Scientist: How does a small helical protein grip a site made mostly of loops, where greasy rings and prolines lie among polar backbone groups that need water or a hydrogen-bond partner? The target is a bacterial enzyme, a catechol 2,3-dioxygenase or another member of the lactoylglutathione lyase family.

Its sequence is MSDLGFTHIALAVSDVDASISFYAKYAQMTVVHHRIDQATQSDVAWISDLTRPFVIVLIKAAKVEGALLPQSHLGVAYQNRGEIDRLCNEARTEGILLAGPNDWGHPVGYWAFIRDPDGHTLEISYGQEINFTVEQARDAINRVS

The starting 63-residue minibinder is GPPFTDDMTSQEVWDRFIELANEISEAQMANGPDDEEARALAAELGKRLMSQYLAALEREAAQ

The two are predicted to dock like this:
């Protein structure tokens, strides 16, 4: 039960509660830790979708510089096109749908970009099949050994 | 005209990519996901995006 591998990414955000609400809606994330950091007096939250031991660390900053513009984005997968369509409709109504839905076929899939409260980009997708691709690579490495 | 120009900043290249991706989305909604022209444009965009983005970054770094 010790941690191993890729465990987190940290995002500077202007309002941690607003970011918690955004990632709960658009990435199915849950708060797993929340504190005021004693050294910096900064609001800090850890959020996870509980599918693996991985968190996004949301750190309050007075000014957010270096937002994840689309060329650097977070990605989350959903189980079907209907989920992507539903979230795109919600994002469009809120004025935060940056792109999509787009059907580009495997391996890019059915995808959209949504802008978080600070301009960080979230990709939502179906059909990229990341798990299958990683398992195929692992199997290939194991056959060589 | 061409989807990208040599005077675009790195941000303008990405803004143009997003604009064209949305045009593809509209075409696919109207004609279906297997629209040959929409798929060809998507492939061209994916092919050109990174080379144009890296070229813009190089120009910006030279300033």
């Amino acid at each position: 039960m010790s941690d191993l591998g890729f465990t987190h990414i940290a995002l500077a955000v202007s309002d941690v509660d607003a970011s918690i609400s955004f990632y709960a809606k658009y990435a199915q994330m849950t708060v797993v830790h929340h504190r005021i950091d004693q050294a910096t007096q900064s609001d800090v939250a850890w959020i996870s979708d509980l599918t693996r031991p991985f968190v996004i660390v949301l750190i309050k900053a007075a000014k957010v510089e270096g937002a994840l513009l689309p060329q650097s984005h977070l990605g989350v997968a959903y189980q079907n096109r209907g989920e992507i369509d539903r979230l795109c409709n919600e994002a469009r109504t809120e004025g935060i749908l940056l792109a999509g839905p787009n059907d580009w076929g495997h391996p890019v899939g059915y995808w959209a970009f949504i802008r978080d409260p600070d301009g960080h980009t979230l990709e939502i997708s179906y059909g990229q099949e990341i798990n299958f691709t990683v398992e195929q690579a692992r199997d290939a490495i194991n056959r060589v050994s | 005209g061409p989807p990208f120009t040599d005077d675009m900043t790195s941000q303008e290249v990405w803004d143009r990519f997003i604009e064209l991706a949305n045009e593809i989305s509209e075409a696919q909604m109207a004609n279906g996901p297997d629209d040959e022209e929409a798929r060809a444009l998507a492939a061209e965009l994916g092919k050109r995006l990174m080379s144009q983005y890296l070229a813009a970054l190089e120009r910006e770094a030279a300033q």

Colleague: Every structure and binding effect here is a computational prediction, not a measurement. Initially, the binder's first helix lays Trp14 against target Pro70 and Gln71, Phe17 against Trp104 and Trp111, and Ala21 against Trp111. Binder Ile18 meets Pro70, Leu98, Ala99 and Phe113, while Asn22, Ser25 and Gln28 hydrogen-bond to the target's backbone. From the second helix, Ala42 touches target Trp104 and Tyr53 hydrogen-bonds to Gln71.

Scientist: Each trial is compared with the reference, the best design so far. Is P33N with A42I predicted to strengthen or weaken binding?

Colleague: To weaken it, and the variant has no reliable placement. In the reference, the binder's loop residue Pro33 grazes target Asp103, and Ala42 rests against Trp104. Isoleucine may crowd that ring, or losing proline may loosen the loop.

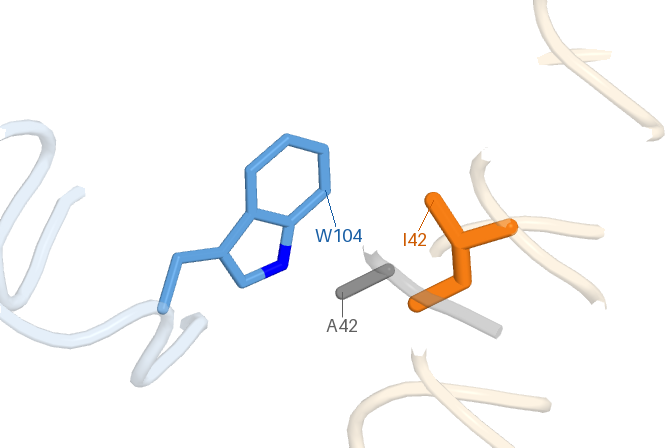
A42I near target Trp104, with the old side chain gray, the new one orange and target residues blue. Throughout, dashed lines are the polar contacts of just the one model drawn; only those that persist from model to model count as bonds in the text.

Scientist: How do F17A and A42K alter the interaction?

Colleague: It is predicted to diminish, with the pose left uncertain. Alanine removes the binder ring that lies against target Trp104 and Trp111, while lysine brings a long, charged chain toward Trp104. Either could spoil this nonpolar patch.

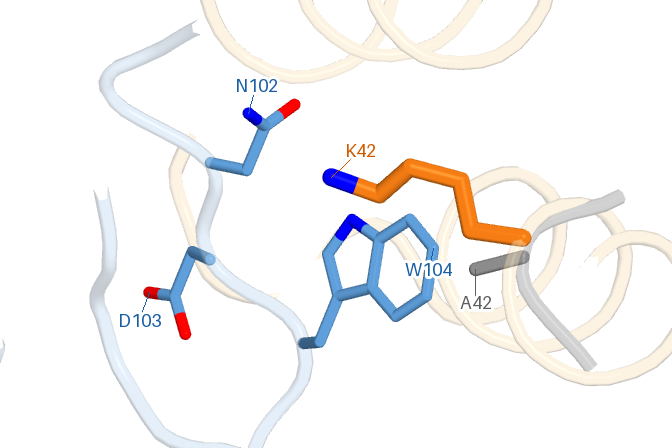
A42K overlaid on the reference pose, beside target Asn102, Asp103 and Trp104.

Scientist: Is I24V with S25F harmful or helpful to the complex?

Colleague: Harmful in the prediction, which settles on no clear arrangement. Binder Ile24 only brushes target Trp104, but Ser25 hydrogen-bonds to the backbone of Pro101. Phenylalanine cannot make that bond and needs much more room, so it is the likelier cause.

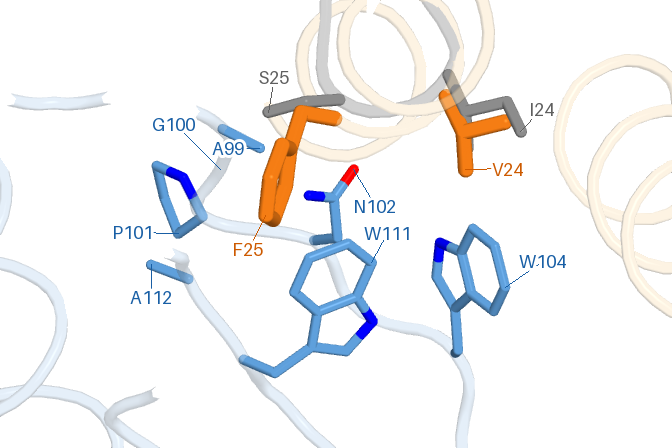
S25F and I24V overlaid on the reference pose, near target Gly100, Pro101 and Trp104.

Scientist: If we make A21F and A42L, do we lose affinity?

Colleague: Yes, predicted affinity falls, and the docking becomes unreliable. These binder alanines lie against target Trp111 and Trp104, respectively. Their small size may let the helices approach closely, so extra hydrophobic bulk could hold the surfaces apart.

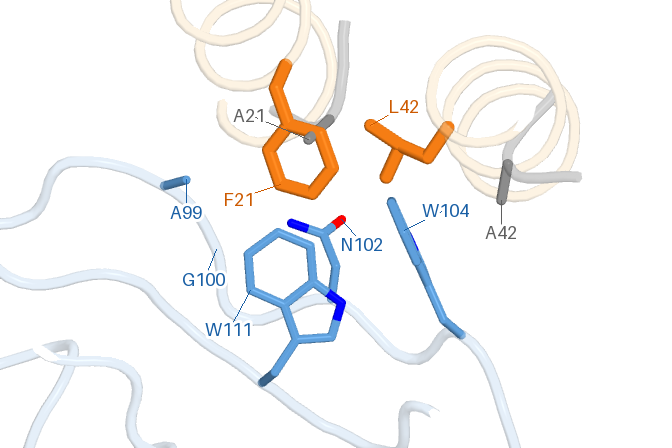
A21F and A42L near target Trp104 and Trp111.

Scientist: Is binding preserved with A43M?

Colleague: Yes, predicted binding is essentially preserved. At this position in the binder's second helix, neither alanine nor methionine makes lasting contact with the target. The starting design remains the reference.

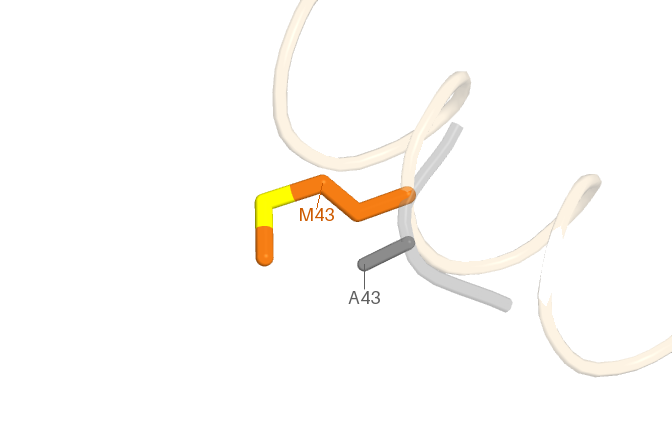
A43M, with no target residue close enough to draw.

Scientist: Briefly, what do I18R and A21I do to binding?

Colleague: They are expected to erode it, leaving no trustworthy pose. Binder Ile18 occupies a nonpolar patch that includes target Leu98 and Phe113, where arginine's charge is probably unwelcome. Isoleucine at 21 also adds bulk next to target Trp111, so the blame cannot be divided.

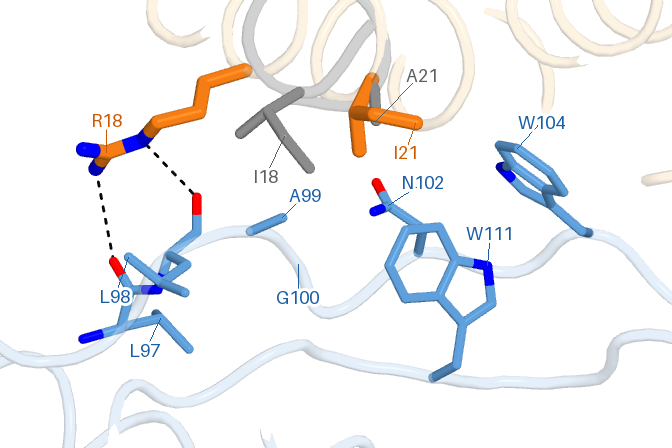
I18R and A21I near target Leu98, Ala99, Trp104 and Trp111.

Scientist: Should S25G with Q28R strengthen or weaken binding?

Colleague: The pair is predicted to weaken it, and the binder's position becomes doubtful. Ser25 and Gln28 hydrogen-bond to the backbone of target Pro101 and Asp103, respectively. Glycine removes the hydroxyl and tends to destabilize helices, while arginine may not reproduce glutamine's geometry.

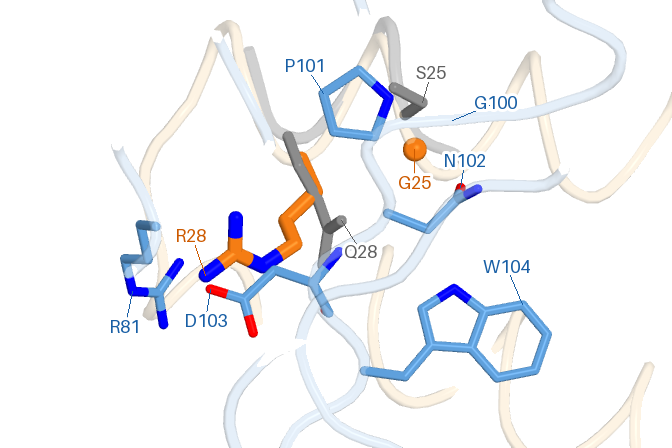
Q28R and S25G overlaid on the reference pose, near target Arg81, Pro101 and Asp103.

Scientist: What happens to the interaction with Q28H and A43M?

Colleague: It is predicted to be enhanced, and this becomes the reference. Binder His28 only skims target Asp103, giving up glutamine's hydrogen bond, but Met43 now lies against Trp104. Binder Ala21 also gains contact with Trp104, Arg39 with Asp103, and Trp14 with Phe113. Meanwhile, Ala42 leaves Trp104, and Ile18 leaves Pro70 and Leu98.

Since A43M alone is neutral, His28 seems to matter, by itself or with methionine, perhaps by letting the binder settle differently.

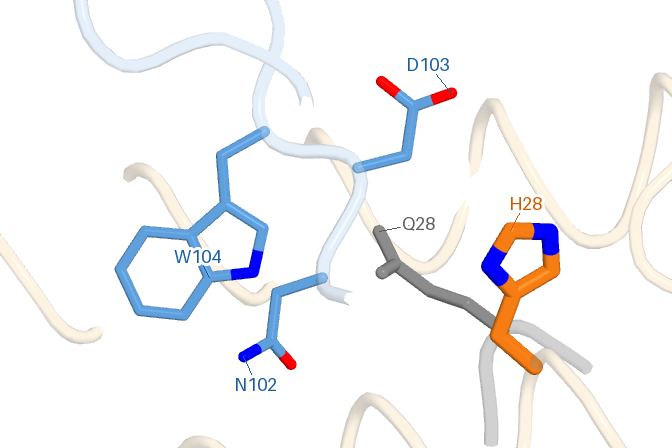
Q28H beside target Asn102, Asp103 and Trp104.

Scientist: Does Y53R help or harm the complex?

Colleague: It helps greatly in the prediction and is carried forward. Binder Tyr53 has already lost its hold on target Gln71 in the reference, and arginine has no stable contact either. Elsewhere, binder Phe17 regains Trp111, Ile18 regains Leu98, and Met50 meets Val108, while Trp14 loses Phe113. The benefit appears indirect, possibly through a shift in how the helices sit.

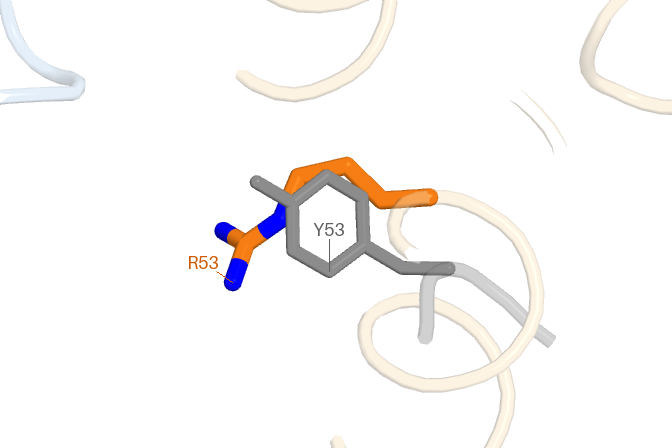
Y53R, with no target residue within drawing range.

Scientist: Do M29Q and N31K cost us affinity?

Colleague: No, predicted affinity is kept, and the reference stands. Binder Met29 lightly touches target Pro101 and Tyr110, and glutamine retains only the touch on Pro101. Position 31 has no persistent contact with either side chain. This edge of the interface seems to tolerate polar residues.

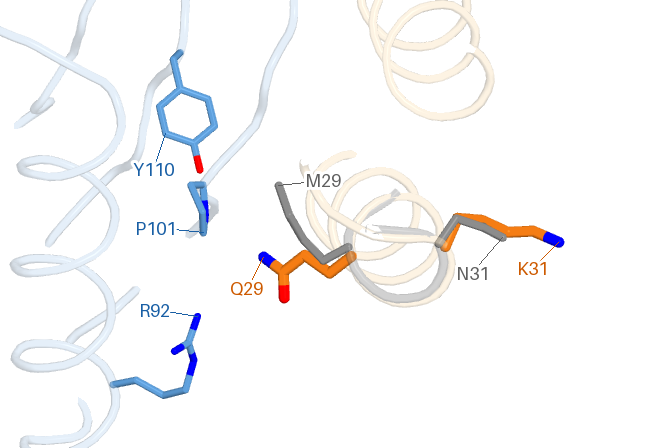
M29Q and N31K near target Arg92, Pro101 and Tyr110.

Scientist: Does binding survive V13I with M29Q?

Colleague: Predicted binding is sharply reduced, with no dependable pose. M29Q is tolerated alongside N31K, so suspicion falls on V13I, though it is not tested alone. Binder Val13 has no regular target contact, so an extra carbon there might instead disturb the binder's own packing.

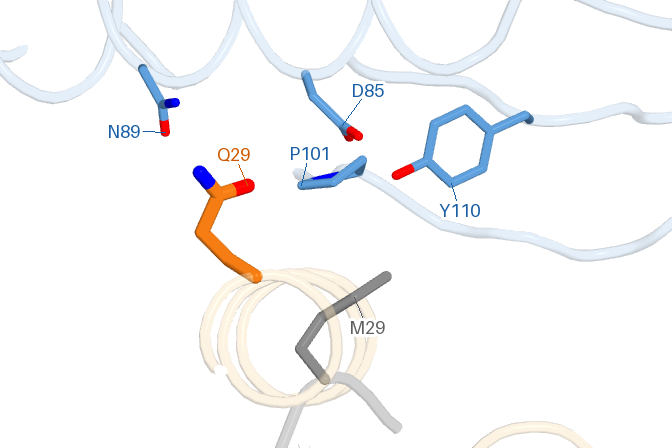
M29Q overlaid on the reference pose, near target Pro101 and Tyr110.

Scientist: How does E60L affect binding?

Colleague: It severely erodes predicted binding, and the placement becomes uncertain. Binder Glu60 lies near the end of the second helix, without a consistent target partner. The change trades a charge for a greasy side chain, but the contacts do not explain the loss.

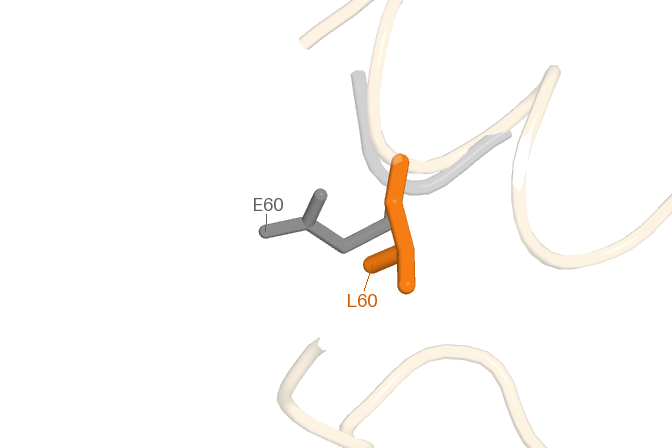
E60L overlaid on the reference pose, with no target residue near enough to show.

Scientist: Is binding expected to be stronger or weaker with K47M and L49M?

Colleague: Much weaker in the prediction, with no convincing docked structure. Binder Lys47 and Leu49 both just brush target Trp104. Losing lysine's charge or leucine's branched shape might unsettle the second helix, but these faint contacts cannot tell us which.

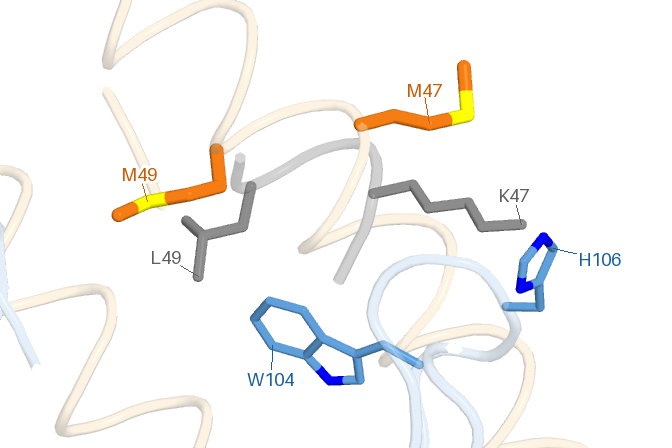
L49M and K47M overlaid on the reference pose, near target Trp104 and His106.

Scientist: How do L54D and E60L together alter the interaction?

Colleague: The predicted interaction is enhanced, and both changes enter the reference. Neither binder position holds a target contact before or after. E60L alone is very damaging, so Asp54 evidently changes its effect. The pair moves a negative charge along the helix and preserves net charge, which may matter, though the contacts offer no explanation.

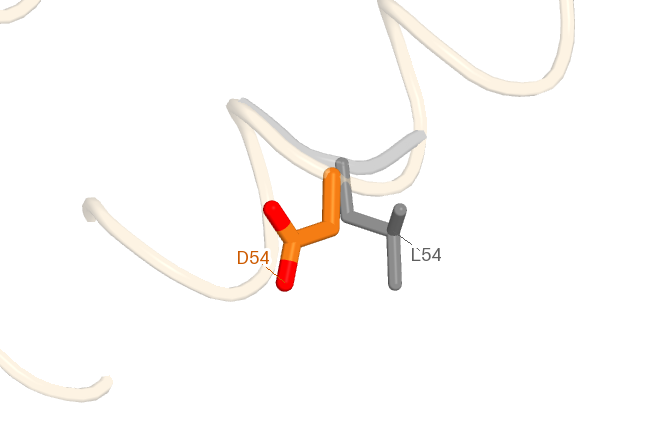
L54D, with no target residue close enough to appear.

Scientist: Is L45Q helpful or harmful?

Colleague: It is predicted to be harmful. Neither leucine nor glutamine at binder position 45 keeps contact with the target. Leucine may help hold the binder's helices together, a job a polar amide would do less well.

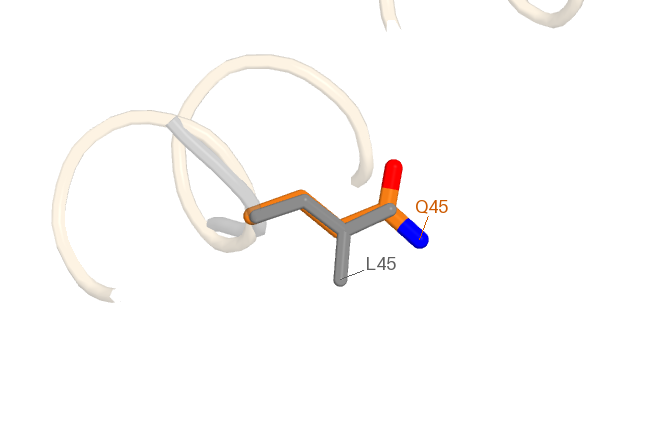
L45Q, with no target residue in drawing distance.

Scientist: With A21V and K47N, do we lose affinity?

Colleague: Yes, predicted affinity falls steeply. Binder Val21 still meets target Trp104 and Trp111, and Asn47, like the lysine, just grazes Trp104. Keeping the same neighbors need not mean fitting as well. Branched valine may crowd the rings, and both new residues favor helices less than those they replace.

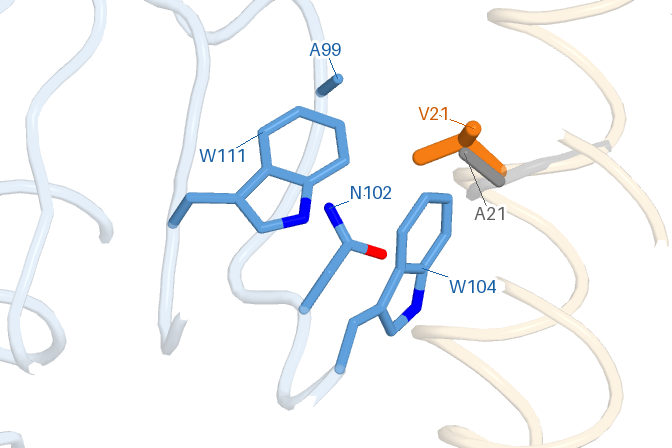
A21V near target Ala99, Asn102, Trp104 and Trp111.

Scientist: Is binding preserved in the M43H variant?

Colleague: Yes, it is predicted to stay about level, so the reference keeps methionine. Binder Met43 lies across target Asp103, Trp104 and Gly105, and histidine retains the latter two. Its flat ring seems to cover that surface adequately.

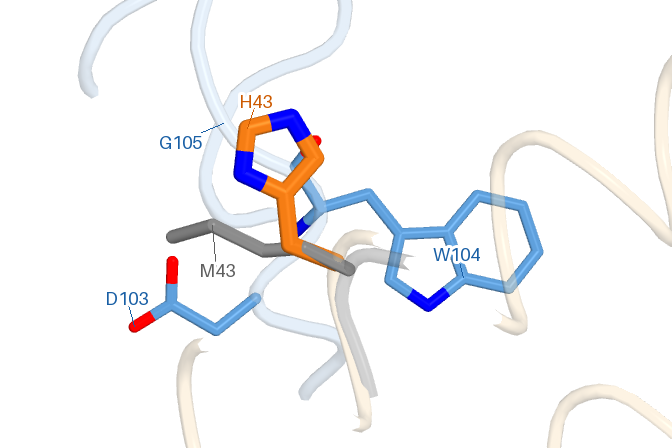
M43H beside target Asp103, Trp104 and Gly105.

Scientist: Briefly, how do S25N and M43N change binding?

Colleague: They erode it in the prediction. Binder Asn25 loses serine's hydrogen bond to target Pro101 and only skims Gly100, Pro101 and Asn102. Asn43 keeps contact with Trp104 and hydrogen-bonds to its backbone, but gives up Asp103 and Gly105. Binder Lys47 gains a hydrogen bond to the His106 backbone and contact with Val108, while Ile18 loses Pro70 and Ala21 loses Trp111. The new bonds apparently do not repay the losses.

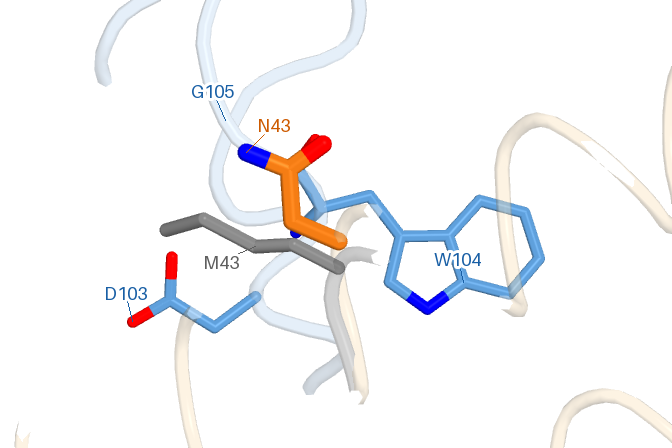
M43N beside target Asp103, Trp104 and Gly105.

Scientist: Which design is best overall?

Colleague: The one carrying Q28H, A43M, Y53R, L54D and E60L. It is predicted to bind far better than the start, with a confidently modelled interface.

Its sequence is GPPFTDDMTSQEVWDRFIELANEISEAHMANGPDDEEARALAMELGKRLMSQRDAALERLAAQ

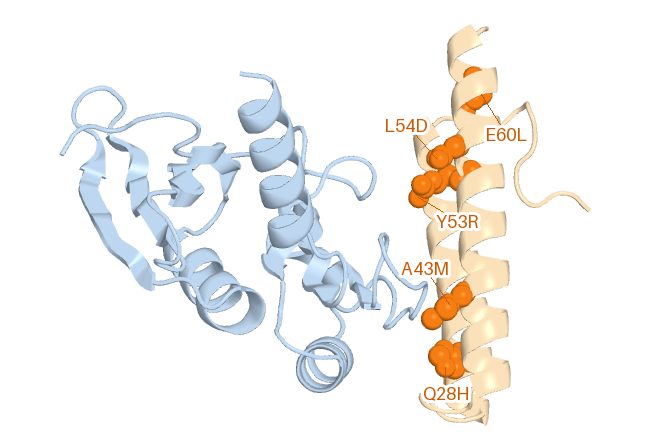
The final complex, with the target pale blue, the binder pale orange and side chains that differ from the start as orange spheres.

Scientist: What does this target want from a binder?

Colleague: The predictions favor nonpolar cover around target Trp104. Binder Phe17, Ala21, Met43 and Met50 all meet that residue, with Ala21 also against Trp111 and Met50 against Val108. Histidine serves about as well as methionine at 43. Alongside, the binder's aromatic Trp14 covers Pro70 and Gln71, aliphatic Ile18 meets Pro70, Ala99 and Phe113, and Met29 rests on Pro101.

They also favor short polar side chains facing the target's backbone: binder Asn22 hydrogen-bonds to Leu98 and Gly100, and Ser25 to Pro101. Binder Arg39 forms a salt bridge with target Asp103, although the like charge of Arg81 is close by.

The predictions discourage enlarging binder Ala21 or Ala42, replacing Ser25 or Lys47, stripping the ring from 17 and putting charge at 18, though all that evidence comes from paired changes. Away from the main contacts, they favor His28 with Met43, arginine at 53 and leucine at 45, and accept leucine at 60 only in company with Asp54.